Side-chain requirements of a minibinder against an Rrf2 family regulator

A surface that mixes charged, aromatic and aliphatic groups is a difficult one to bind, because a partner must cover the nonpolar parts while compensating the polar ones for the water they lose. The site studied here, on an Rrf2 family transcriptional regulator from Candidatus Glassbacteria, spread such a mixture over helices, strands and loops. All structures were modelled, and every effect on binding is a prediction rather than a measurement.

Target sequence: MHFSAQEEYGLRCVLQLAKNFGGEAVTARQISESELISLDYVHKLLGILKRKGLIESTRGIKGGFRLKGEPQKITVCDVLQMLSSELNSDGHCTKFSRKKLQACRGTVDCDVKLFWDTVFRFYEEFGSKVTILDLIEKKIPSIHVSY

Starting minibinder, 94 residues: DEKEELILDFIDFLLHYFVDDDYKVEGITAKYREGEGEDEPSMVLYDENGEELDIEKIAEKFYDIAKELEEEEGLDLESVYEYFEDNFDEILNQ

Here is the predicted structure of the unmutated complex.
Amino acid sequence: MHFSAQEEYGLRCVLQLAKNFGGEAVTARQISESELISLDYVHKLLGILKRKGLIESTRGIKGGFRLKGEPQKITVCDVLQMLSSELNSDGHCTKFSRKKLQACRGTVDCDVKLFWDTVFRFYEEFGSKVTILDLIEKKIPSIHVSY
Amino acid sequence: DEKEELILDFIDFLLHYFVDDDYKVEGITAKYREGEGEDEPSMVLYDENGEELDIEKIAEKFYDIAKELEEEEGLDLESVYEYFEDNFDEILNQ
């Protein structure tokens, strides 16, 4: 299972904002230096997160970016869904919603797509239980896989 | 050094304006260019003729203005940023 660069780096940006939740705004330069991501790419990632409504920005000498919600109410799945696209390496969705399970109907490789859709459903269920606060505090819930 | 650090802060300040969908500068278009080969993705500013603007040169304009305001008018850095915000479009279009 692979995250895109946008998903991985975007999640790291969110974690930096969450670590400073309740404090002063965090600048893109601060994130760039902490995460070793180019300044331009950090601005792109923050722009996506702002357009999706996860963060807000202010300008000026004390300006920067903040989370709009509490880290314990934001899940990893929430963040990854905001950062993801529906593209994949072989024409299948890299992230699959329940609404798209019907898209396999009548295809030759439907069973292979169903397997991958099941794997992604597991990943989403796990990510929907892990909050941004859990990541910061290094408290990943124990999850038993049932099949 | 101090000049290099301030230039980086001004680049960050400049780029911050173009991530905000509510802010527009007439005659300037911001686009995100995907990286090719080993190049990382970057934000690129274009003038109305489609020519790429030099972000570092613009940040150097901000630096020169900051030095003039500090030396000639005695303004602190907060006041310098207020000047930049009030005159942002003018500075970019010089």

Each round applied script-chosen edits to the parent sequence, meaning the best binder design up to that point.

The first round tested H16E, in the binder's first helix, where the histidine lay against target S57, G64 and F65. Following this edit, the binder was predicted to bind far less tightly than the parent sequence. No reliable complex emerged, so the cause can only be inferred, but a carboxylate is costly to bury beside a phenyl ring and lacks histidine's flat packing face.

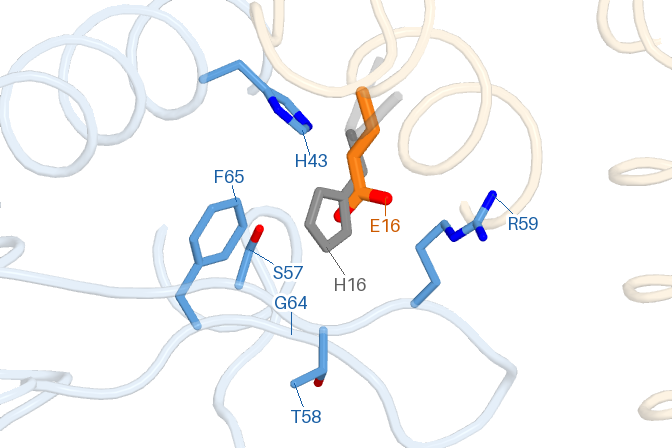
Binder edit H16E, with the old side chain in gray, the new one in orange, and target H43, S57, T58, R59, G64 and F65 in blue. Only one of the repeated predictions is pictured each time, with dashes for its possible hydrogen bonds; the text counts only contacts that most of the models share.

The second round combined H16E with E40M, which replaced a loop glutamate hydrogen-bonded to target S38. In predicted binding, the pair was inferior to the parent sequence. The deficit was smaller than with H16E alone, but the binder again could not be placed with confidence, leaving the difference unexplained.

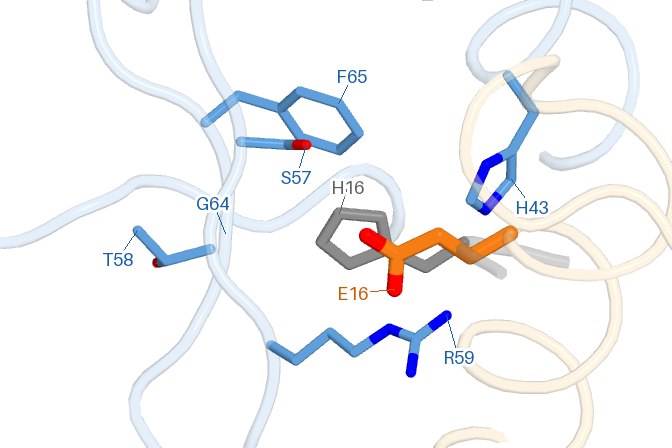
Binder edit H16E beside target H43, S57, T58, R59, G64 and F65.

The third round paired L15I with E85H. Binder L15, in the first helix, rested on target L39, D40 and H43, while E85, in the third helix, hydrogen-bonded to the backbone of target G60. In the models, this variant looked like a far worse binder and had no dependable orientation. Branching near the helix backbone may have spoiled the fit, or the hydrogen bond may have been missed; the two edits were not separated.

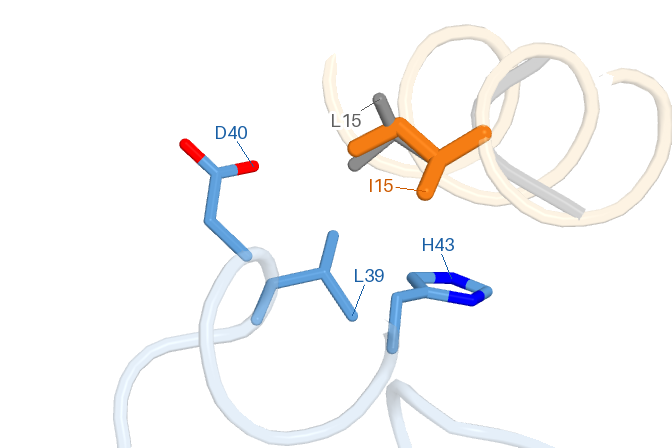
Binder edit L15I beside target L39, D40 and H43.

The fourth round, E34D, shortened a loop residue that formed a salt bridge with target K44. The computed verdict was probably no real difference in affinity, and the edit was not kept. Aspartate preserved the bridge, and binder Y32 gained a contact with target H43. The loop apparently accommodated either length of acid.

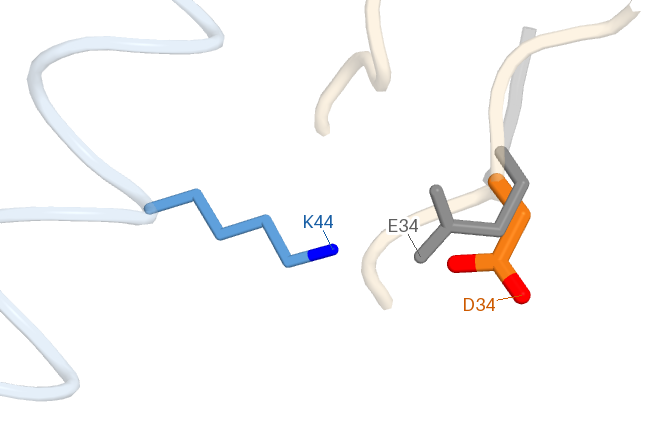
Binder edit E34D beside target K44.

The fifth round introduced V19R and P41F. The first-helix valine had touched target H43 and F65, and the loop proline had met target Y41. The variant was predicted to associate far less readily than the parent sequence, and its bound arrangement was uncertain. Either larger side chain could have crowded a site suited to compact nonpolar groups.

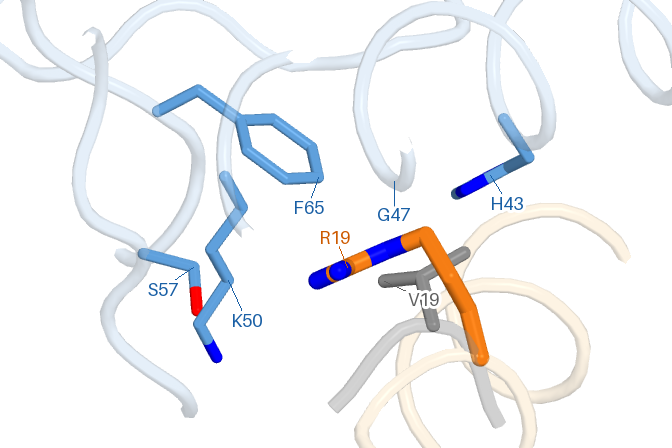
Binder edit V19R beside target H43, G47, K50, S57 and F65.

The sixth round, L8A, trimmed a first-helix leucine that lay along target R29. Against the parent sequence, it likely lost on predicted binding. Alanine still touched the arginine, but a methyl group presumably covered less of its hydrocarbon stem.

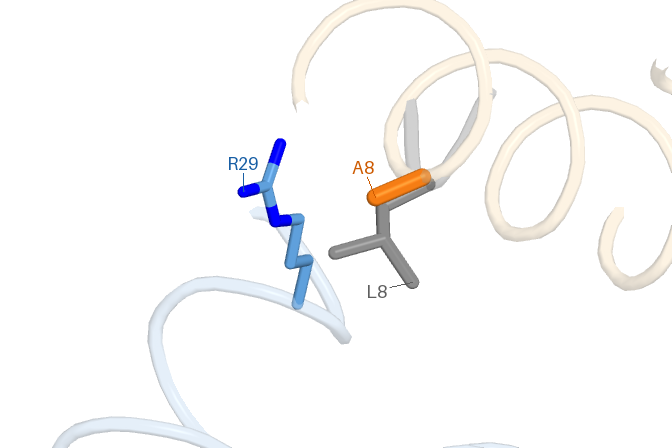
Binder edit L8A beside target R29.

The seventh round, Y17W, enlarged a first-helix ring that rested against target R59. With this edit, the binder was expected to bind more tightly, and it became the parent sequence. Tryptophan kept the same partner. Its broader ring may have offered the arginine more surface for packing or cation–π attraction.

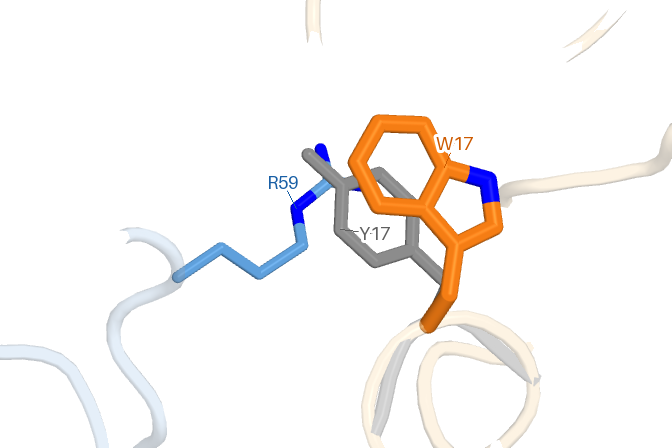
Binder edit Y17W beside target R59.

The eighth round tested E40I. In the current parent sequence, this loop glutamate hydrogen-bonded to both the backbone and side chain of target S38 and leaned on target Y41. The edit made the binder inferior in modelled binding. Isoleucine only grazed target D40, and although binder S42 gained a backbone hydrogen bond to that residue, binder E34 lost its bridge to target K44 and binder P41 left target Y41 and K44. The polar side chain had probably helped to position the whole loop.

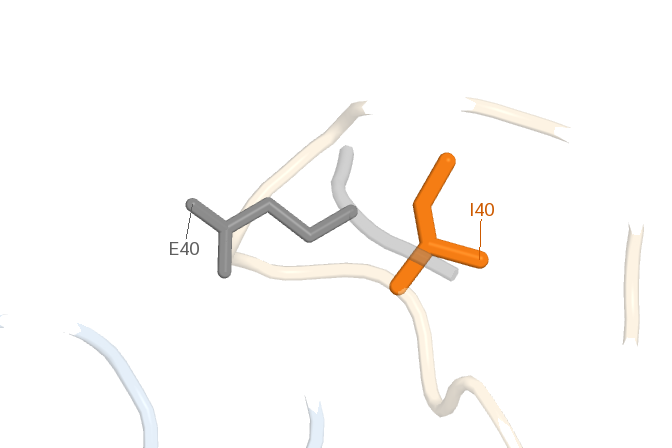
Binder edit E40I, with the old binder superimposed on the new pose.

The ninth round changed the same glutamate by E40Q and added M43L, in the second strand, where methionine made a backbone hydrogen bond to target D40. This variant looked like a better binder in the predictions, and both edits were carried forward. Glutamine retained the contacts with target S38 and Y41, leucine retained the backbone bond, and binder Y32 gained a hydrogen bond to the backbone of target D40. Shedding a negative charge near that aspartate may have helped, as might leucine's shape, but neither edit was tested alone.

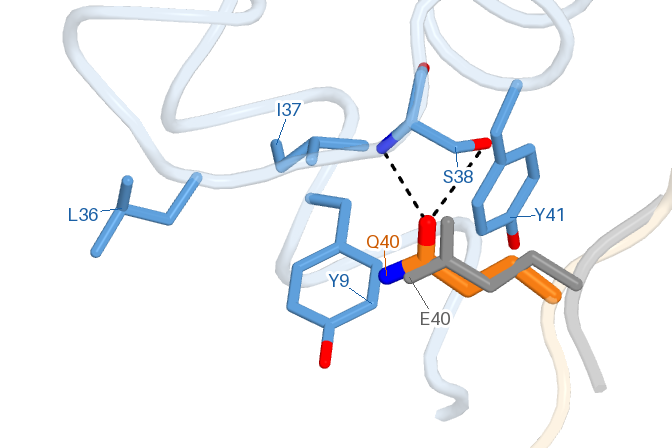
Binder edit E40Q beside target Y9, L36, I37, S38 and Y41.

The tenth round, W17Y, restored the original ring at the position facing target R59. The calculation suggested probably no real change in affinity, so tryptophan stayed. Tyrosine met the same arginine, implying that tryptophan's earlier advantage depended on the surrounding sequence or was less secure than it had seemed.

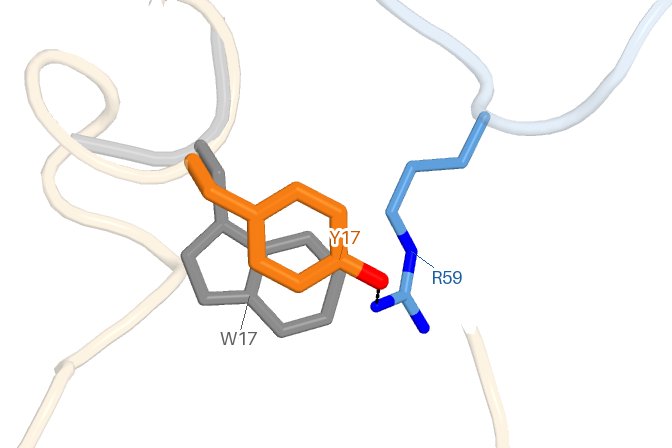
Binder edit W17Y beside target R59.

The eleventh round combined H16E with Q40E. The histidine now sat against target H43 and F65, and the glutamine engaged target S38 and Y41. This variant was computed to associate far less readily, with no trustworthy binding geometry. The reversal at binder position 40 may have contributed, but the first round made H16E the likelier cause.

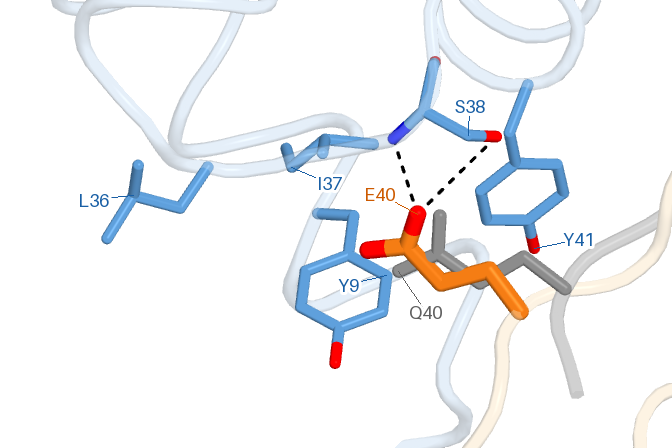
Binder edit Q40E beside target Y9, L36, I37, S38 and Y41.

The twelfth round joined D9N to Y32I. Binder D9, in the first helix, formed a salt bridge with target R29; binder Y32, in the first strand, hydrogen-bonded to the target backbone at D40 and K44 and lay against the latter. The pair likely lost to the parent sequence on modelled binding. Asparagine reduced the bridge to a hydrogen bond, isoleucine touched target Y41 and K44 without hydrogen bonding, and binder D12 lost its bond to the backbone of target R29. Weaker polar pairing at either site could account for the result.

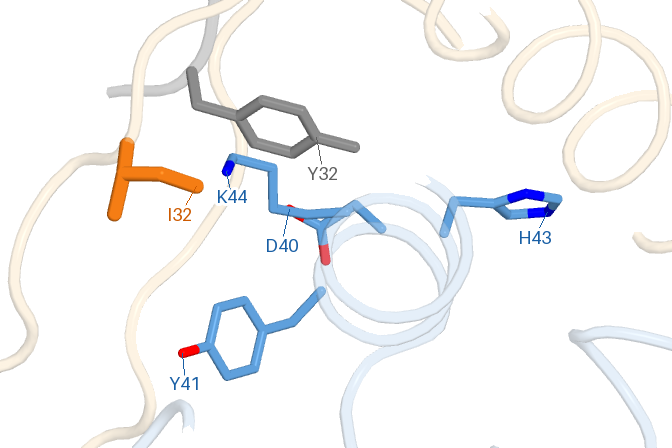
Binder edit Y32I beside target D40, Y41, H43 and K44.

The thirteenth round, S42K, replaced a second-strand serine that only brushed target D40. Following this edit, the binder was predicted to hold the target more tightly, and lysine entered the parent sequence. Its contact was just as marginal, so the contacts did not explain the gain. Longer-range attraction to the aspartate, or better charge balance within an acidic binder, remained possibilities.

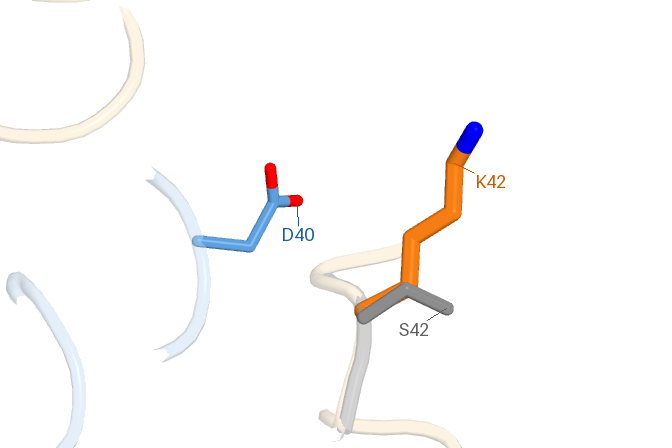
Binder edit S42K beside target D40.

The fourteenth round paired L8D with P41M, altering the leucine alongside target R29 and the loop proline against target Y41 and K44. In predicted binding, the result was far inferior to the parent sequence. Aspartate scarcely reached the arginine, while methionine touched target Y41 and made a backbone hydrogen bond to target S38. Binder Y32, E34 and Q40 lost polar links to target D40, K44 and S38, respectively. Lost leucine packing, as suspected for L8A, and a rearranged loop were both plausible causes.

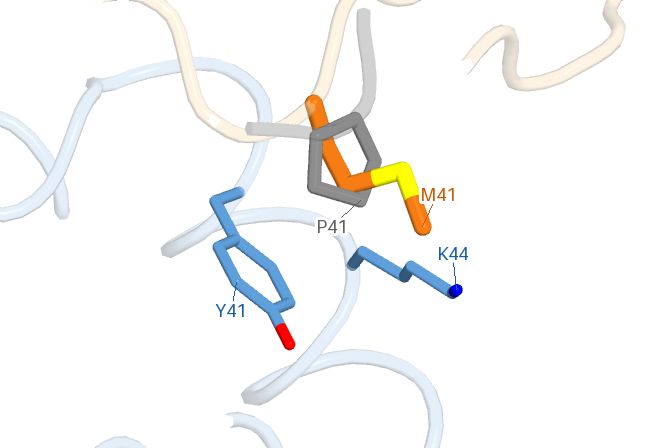
Binder edit P41M beside target Y41 and K44.

The fifteenth round, L14I, changed a first-helix residue with no persistent target contact. It likely tied with the parent sequence on computed binding and was not retained. Isoleucine also made no lasting contact, which may explain the tolerance, although binder D20 lost a hydrogen bond to target S57.

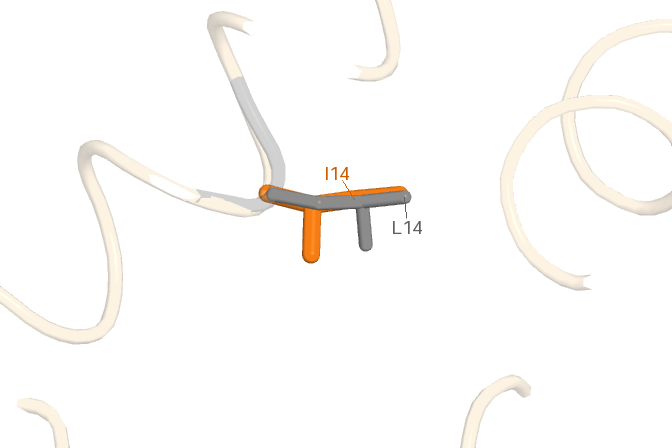
Binder edit L14I in close-up.

The best design was therefore that of the thirteenth round, carrying Y17W, E40Q, S42K and M43L. It was predicted to bind far better than the starting design, through a confidently modelled interface.

Final sequence: DEKEELILDFIDFLLHWFVDDDYKVEGITAKYREGEGEDQPKLVLYDENGEELDIEKIAEKFYDIAKELEEEEGLDLESVYEYFEDNFDEILNQ

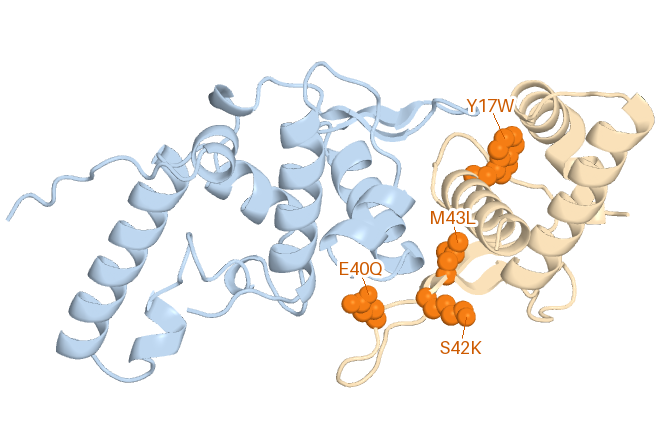
The final complex, with the target in pale blue, the binder in pale orange and the side chains that differ from the start as orange spheres.

Overall, the predictions favored a first helix that met target R29 with both a sizeable nonpolar group and an acid, binder L8 and D9, and faced target R59 with either tryptophan or tyrosine at position 17. They favored keeping binder L15, H16 and V19 over the patch formed by target L39, H43 and F65, although the evidence for D9, L15 and V19 came only from paired edits. Binder L77, E78 and Y81 covered target I61, and binder D20 paired with target K50, but these positions went untested.

Along the target stretch from S38 to K44, the models preferred a hydrogen-bonding side chain at binder position 40, best as glutamine together with L43, and a lysine at 42, and they accepted either acid at 34. Paired edits also argued for retaining binder Y32 and P41. The changes they most directly disfavored were glutamate at binder position 16, truncation of L8 to alanine, and a nonpolar isoleucine at position 40.